Biochemist: An aspartate at the end of a helix sits in the middle of this site, with a nanobody loop gathered around it. The target is a helix-turn-helix transcriptional regulator from Salinigranum.

Its sequence is: MSTLDEYLRLLANVQRRRILQALADGGSVTVHDDDPTRHARLYHVHLPKLAAADLVDWDPVGGVAVPGPAFDDIVPLLDAIDQLSDES

The starting nanobody is: QVQLVESGGGLVQAGGSLRLACIASGRTFDVHGTAWFRQAPGKEREFVAAIGRLSGSTYYGESVKGRFTISRDNAKNTVYLQMNRLKPEDTAVYFCAAGLRAGVPPLLEENYDFWGQGTQVTVSS

This is the structural model for those sequences.
Amino acid sequence: MSTLDEYLRLLANVQRRRILQALADGGSVTVHDDDPTRHARLYHVHLPKLAAADLVDWDPVGGVAVPGPAFDDIVPLLDAIDQLSDES
Amino acid sequence: QVQLVESGGGLVQAGGSLRLACIASGRTFDVHGTAWFRQAPGKEREFVAAIGRLSGSTYYGESVKGRFTISRDNAKNTVYLQMNRLKPEDTAVYFCAAGLRAGVPPLLEENYDFWGQGTQVTVSS
């Protein structure tokens, strides 16, 4: 599987996209969702997947995520998604 | 090359309001996060507010939180700073900054590549 294919699969989930977009804008994000089911998925599914791809570094105890070593590689894809949202 | 032009500055009495605008022109595809900074005479430049391009998140300095609102109109390529309940200590030259790199803190002036010339805001007692 190519690196692009991996990134596209990671971006296919809305919770993972929102994490990455918030990281791009703010340099950090608090890992939290008011819905308990989505919150559990953040902790046990989404953040671990993003961390395994080196896109985020996070401390599950502190509940904060920051950009990981590969974060810059996904930024052009985030920009492309944003441009599609600007055009109907 | 991005050019930023600030407008909307002026003289206002304490308790009043002003709206600043930052209009970007030129090559804009490298322009991401946009912010306002301010500098009073004899003081260091201070972070005021920032708005993220991708998430729409907003960030405020503690001294302006609750009184200032940053917003963006993508169609006009313009970022606004609505300043309410102005105080004499808000008197400063207000600078627009843009080109925040993705994944860095918006509060740090060194993270912005493009700067406007500034607009004077004076709040009288």

How do they meet?

Structural biologist: Every structure and outcome here is computed from models of the complex, not measured. Your aspartate is Asp25, which hydrogen-bonds to the backbone of the binder's Arg53, Leu54 and Ser55 in CDR2, numbering sequentially along each chain. Arg53 also forms salt bridges with the target's Asp79 and Asp82, while CDR3 rests against the target's Ala24, Gly26 and Val75.

Biochemist: The first replacement in the binder is S55F. Ser55 lies against the target's Gln21 and bonds to Asp25 through both backbone and hydroxyl. What does phenylalanine do?

Structural biologist: It ranks far worse, and the binder can no longer be placed reliably. A large, rigid ring is probably hard to accommodate here. The starting design remains the running best.

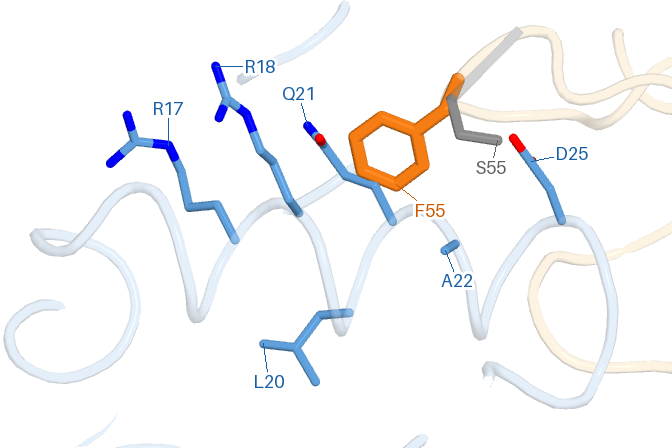
S55F laid onto the earlier pose, with the old side chain gray, the new one orange, and target residues including Gln21, Ala22 and Asp25 blue. Each close-up shows one of several predicted models, with close polar atoms joined by dashes; the text goes by what most predictions agree on, which may be fewer bonds.

Biochemist: What about H32Y, in CDR1? His32 only grazes the target's Asp79.

Structural biologist: The predicted effect is strongly negative, so histidine stays. No dependable arrangement of the complex emerges, and so slight an original contact doesn't explain why.

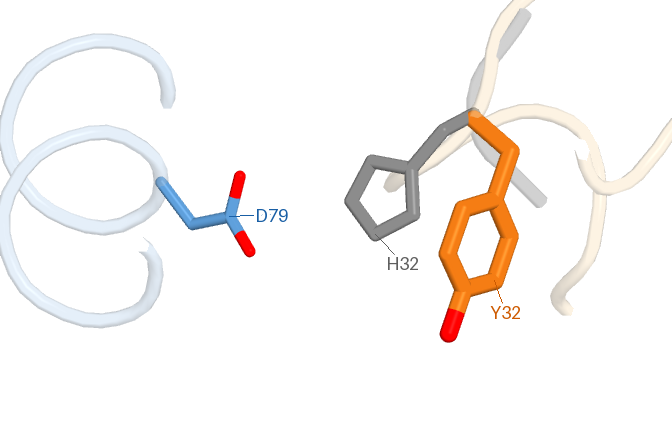
H32Y superimposed on the earlier pose, beside the target's Asp79.

Biochemist: Next door is G33L. Gly33 has no consistent contact with the target.

Structural biologist: This ranks better and becomes the running best. Leu33 just brushes the target's Asp25, which seems too little to account for the gain. It may steady the neighbouring loops, since leucine allows fewer backbone conformations than glycine.

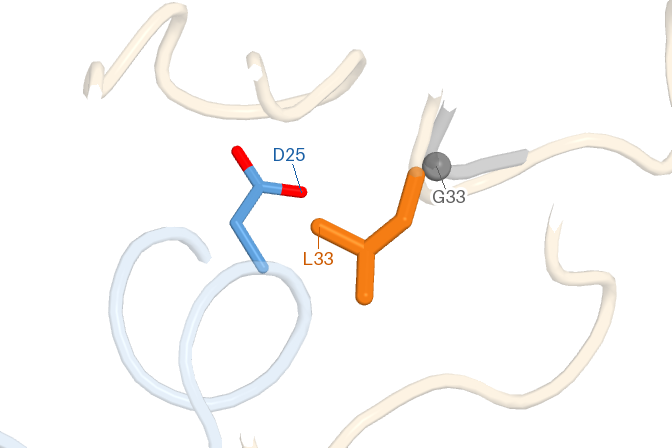
G33L with the target's Asp25.

Biochemist: With Leu33 in place, the next round is G52Y. This CDR2 glycine makes only glancing contact with the target's Asp25.

Structural biologist: It ranks far worse and is dropped. The model finds no convincing way to dock it. Position 52 immediately precedes the backbone that holds Asp25, so I suspect there is no room for a ring.

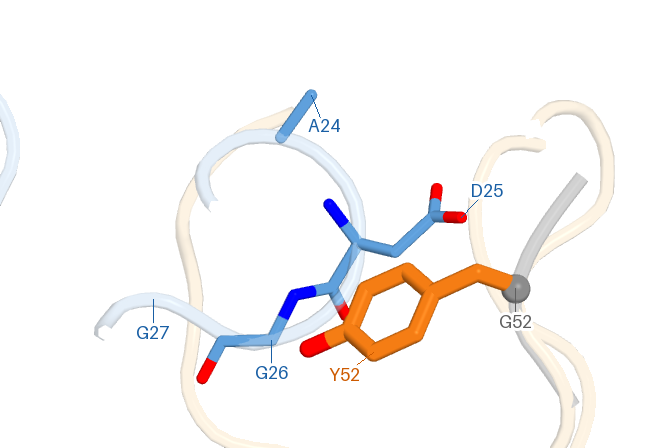
G52Y laid onto the earlier pose, near the target's Ala24, Asp25, Gly26 and Gly27.

Biochemist: And L54R? Besides its backbone bond to Asp25, Leu54 nestles against the target's Gln21, Leu78 and Asp82.

Structural biologist: The predicted effect is negative and large, with the binder's placement uncertain. Nearby acidic residues might seem to invite arginine, but this position also faces the target's Leu78, and a charged group probably suits that nonpolar surface poorly. Leucine is kept.

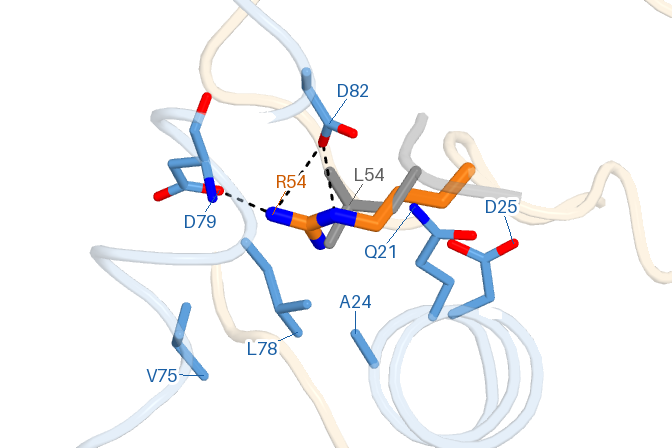
L54R among the target's Gln21, Leu78, Asp79 and Asp82.

Biochemist: Now H32Y comes up on the Leu33 design, where His32 hydrogen-bonds to the target's Asp79. How does it fare?

Structural biologist: Here it ranks better and is carried forward. Tyr32 keeps a hydrogen bond to Asp79 and lies against both that residue and the target's Val75. The binder's Leu33 and Leu54 settle onto Asp25, and its Ser55 onto the target's Ala22, although its Tyr59 loses packing against the target's Gly26. Only Leu33 distinguishes this from the earlier H32Y variant, so it plausibly positions CDR1 where the longer ring can fit.

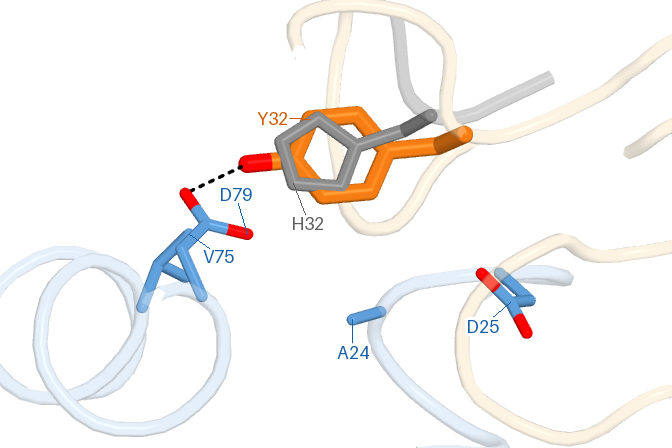
H32Y with the target's Ala24, Asp25, Val75 and Asp79.

Biochemist: Then Y32R exchanges that tyrosine, with its contacts to Val75 and Asp79, for a positive charge.

Structural biologist: The predicted effect is negative, so Tyr32 stays. Arg32 makes a salt bridge with Asp79 but gives up the ring's packing. Elsewhere in the binder, Tyr59 returns to Gly26 and Leu54 loses its packing against Asp25. Covering Val75 while bonding to Asp79 appears to be worth more than pairing charges.

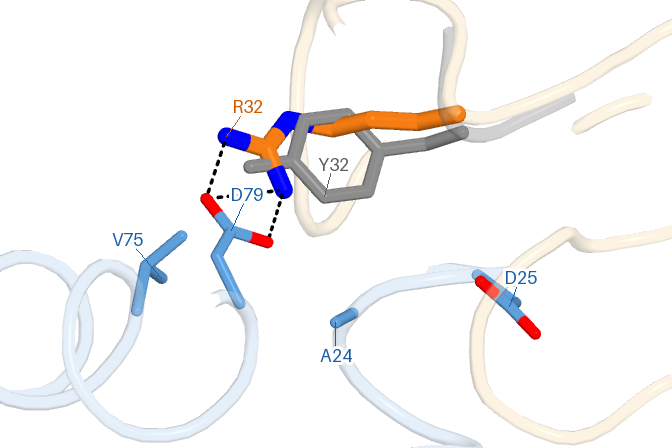
Y32R near the target's Val75 and Asp79.

Biochemist: What happens with S55T? Ser55 now touches the target's Gln21 and Ala22 and still has its bonds to Asp25.

Structural biologist: That ranks worse and is set aside. Thr55 makes the same contacts as serine, so they don't explain it. Farther off, the binder's Tyr32 loses Val75 while its Tyr59 regains packing with Gly26. Perhaps branching so near the backbone nudges the whole fit.

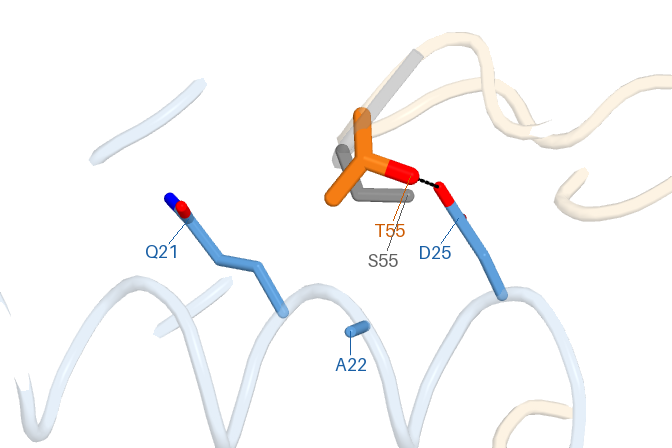
S55T beside the target's Gln21, Ala22 and Asp25.

Biochemist: Over in CDR3 there is R101M. Arg101 hardly reaches the target's Ala24.

Structural biologist: The ranking is essentially unchanged, and the running best keeps arginine. Met101 has the same marginal contact, which suggests that neither side chain contributes much to the interface.

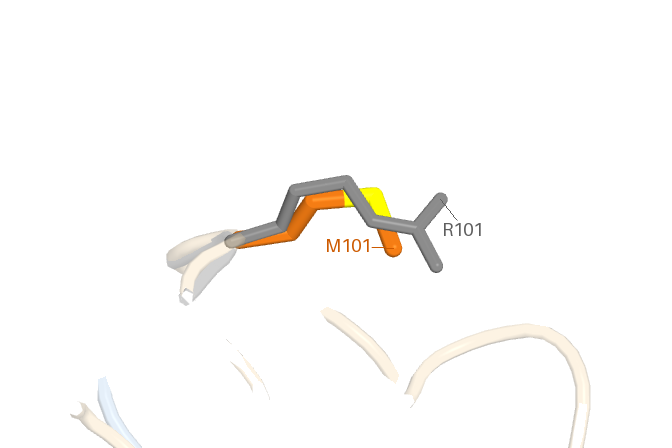
R101M, with no target residue near enough to be drawn.

Biochemist: The next round is S55R, replacing the serine that sits by Gln21 and Ala22 and offers its hydroxyl to Asp25.

Structural biologist: The predicted effect is positive, giving a new running best. Arg55 lacks the hydroxyl bond but retains the backbone one, and stretches along the target's Arg18, Gln21 and Ala22, despite the like charge on Arg18. The binder's Gly56 and Ser57 gain backbone bonds to Asp25. Its Leu33 and Leu54 stop packing against that aspartate, and Leu54 picks up contact with Leu78.

My reading is that a flexible side chain, unbranched near the backbone, can follow the helix as phenylalanine and threonine cannot, while the loop closes more fully around Asp25.

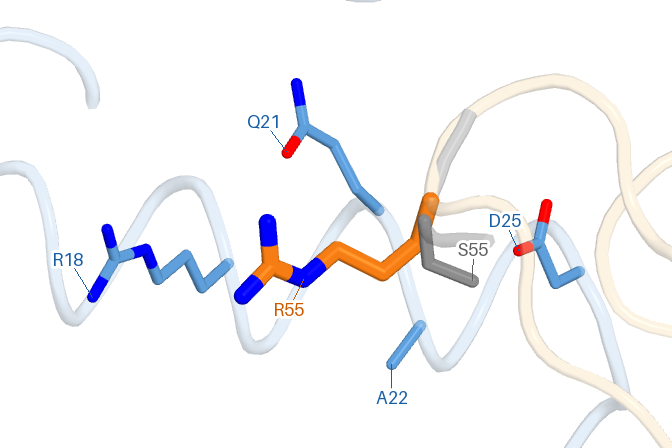
S55R with the target's Arg18, Gln21, Ala22 and Asp25.

Biochemist: On that design, what does G52F do? Gly52 is still only just in contact with Asp25.

Structural biologist: It ranks far worse, yields no trustworthy docking, and is discarded. Phenylalanine is tyrosine without the hydroxyl, so their shared bulk is the likely trouble.

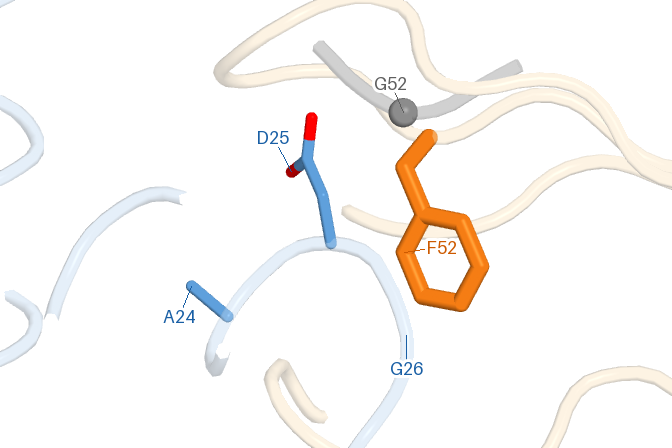
G52F near the target's Ala24, Asp25 and Gly26.

Biochemist: And S57G? The binder's Ser57 rests against Asp25 and hydrogen-bonds to it through backbone and side chain.

Structural biologist: A strongly negative predicted effect leaves serine in place. Gly57 scarcely meets Asp25, and even the backbone bond is gone. Removing the hydroxyl and adding flexibility probably loosens this part of the loop.

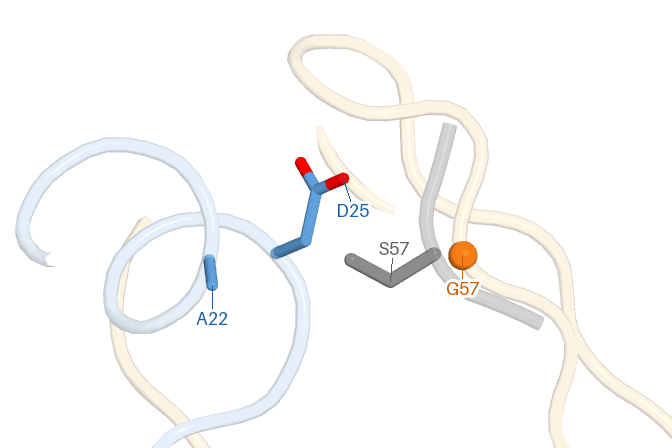
S57G with the target's Ala22 and Asp25.

Biochemist: How about P106R? This CDR3 proline sits against the target's Gly26.

Structural biologist: The variant ranks far worse and isn't kept. Arg106 only skims the target's Gly26 and Ser28. The binder's Phe29 gains contact with the target's Gln83, but its Arg53 loses the salt bridge to Asp82. Compact, rigid proline probably fits the exposed backbone at Gly26, and the distant changes suggest that arginine shifts the binder.

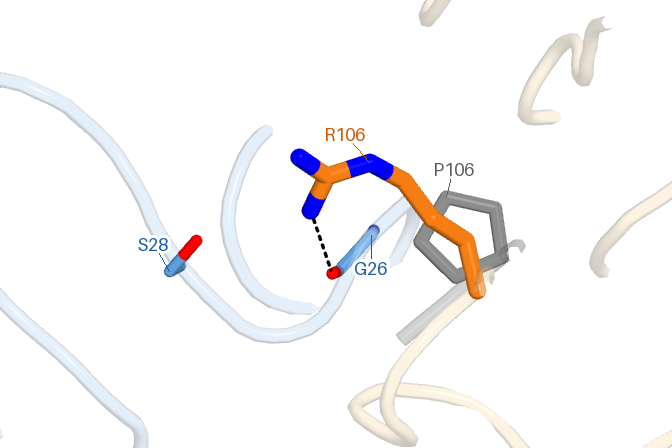
P106R beside the target's Gly26 and Ser28.

Biochemist: Next is L54N, putting a polar side chain of similar size where leucine meets the target's Gln21, Leu78 and Asp82.

Structural biologist: The predicted effect is strongly negative, and leucine stays. The modelled complex is too uncertain to read contacts from, but an amide is presumably a poor substitute for hydrocarbon against Leu78.

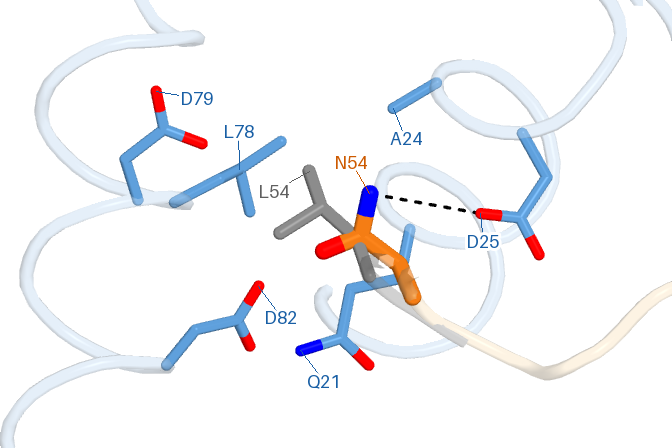
L54N among the target's Gln21, Asp25, Leu78 and Asp82.

Biochemist: G52Y returns, now with Tyr32 and Arg55 present. The glycine's contact with Asp25 remains faint. What is the result?

Structural biologist: Again it ranks far worse, with no reliable placement, so Gly52 is retained. The changed surroundings apparently open no space for a ring.

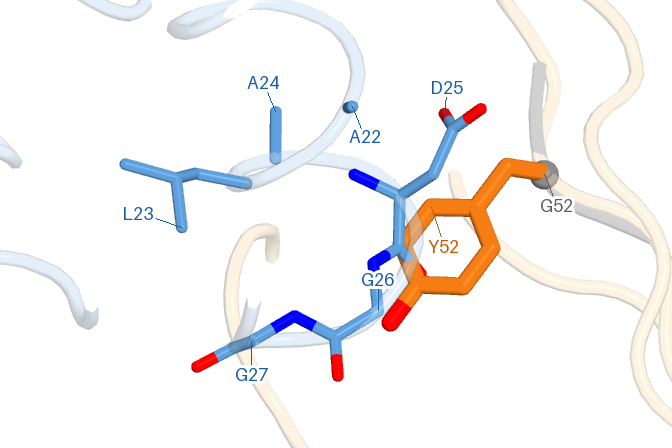
G52Y superimposed on the earlier pose, with the target's Ala22 through Gly27.

Biochemist: What about L54S, which shortens the side chain lying against Gln21, Leu78 and Asp82?

Structural biologist: It ranks worse, and the running best stands. Ser54 keeps the Gln21 contact and the backbone bond to Asp25, and hydrogen-bonds to Asp82, but no longer packs against Leu78 or Asp82. The new bond may partly offset the lost packing, which could be why serine costs less than asparagine.

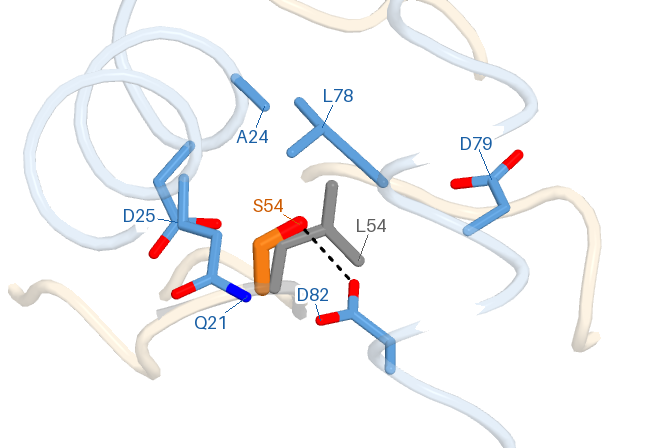
L54S with the target's Gln21, Asp25, Leu78 and Asp82.

Biochemist: And L54F, putting an aromatic ring in place of that same leucine and its contacts?

Structural biologist: The predicted effect is positive, and the replacement is kept. Phe54 preserves leucine's contacts and also reaches the target's Ala24 and Asp79. A broad nonpolar ring seems to fill the space between the helices more completely, consistent with the poorer rankings of arginine, asparagine and serine.

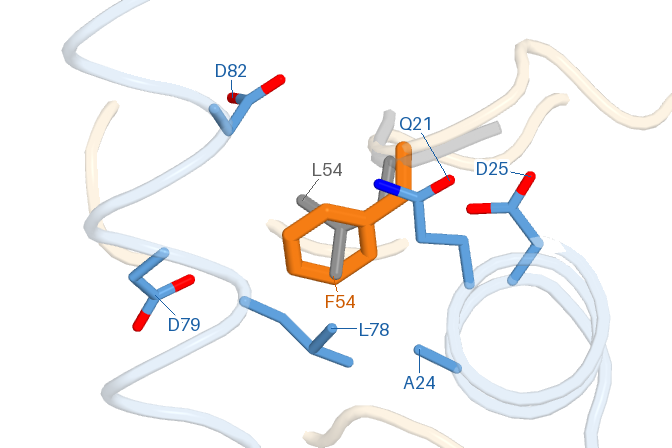
L54F among the target's Gln21, Ala24, Leu78, Asp79 and Asp82.

Biochemist: Which design is best overall?

Structural biologist: The one carrying H32Y, G33L, L54F and S55R. It ranks far better than the start and its interface is confidently predicted, though whether it really binds is unknown.

Its sequence is: QVQLVESGGGLVQAGGSLRLACIASGRTFDVYLTAWFRQAPGKEREFVAAIGRFRGSTYYGESVKGRFTISRDNAKNTVYLQMNRLKPEDTAVYFCAAGLRAGVPPLLEENYDFWGQGTQVTVSS

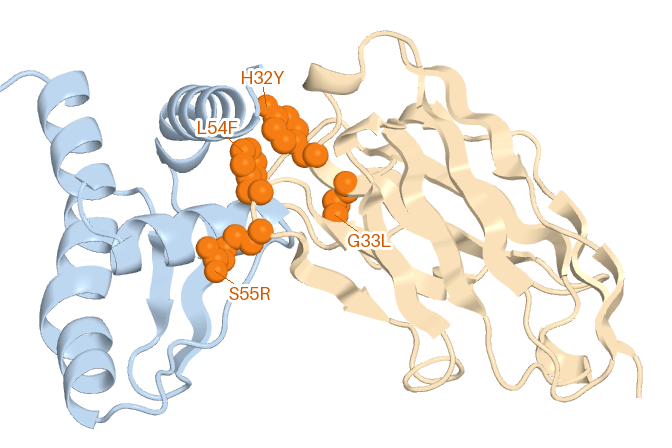
The whole final complex, with the target pale blue, the binder pale orange, and side chains that differ from the start as orange spheres.

Biochemist: So what does this target want from a binder?

Structural biologist: The predictions favor a CDR2 loop that cradles the target's Asp25 with the backbone of residues 53 to 57 and the hydroxyl of Ser57. Within that loop, they favor a large nonpolar side chain at 54 and a long, flexible arginine at 55, with Arg53 paired to the target's Asp82. In CDR1 they favor tyrosine at 32 against the target's Val75 and Asp79, provided leucine occupies 33. The binder's Ala102 and Gly103 meet the target's Ala24, while its Tyr59 and Pro106 cover Gly26.

They disfavor rings at binder position 52, polar or charged side chains at 54, phenylalanine or threonine at 55, and glycine at 57. Although the site is acidic, arginine ranks worse at 32 and far worse at 54 and 106, so close fit appears to matter more than added positive charge.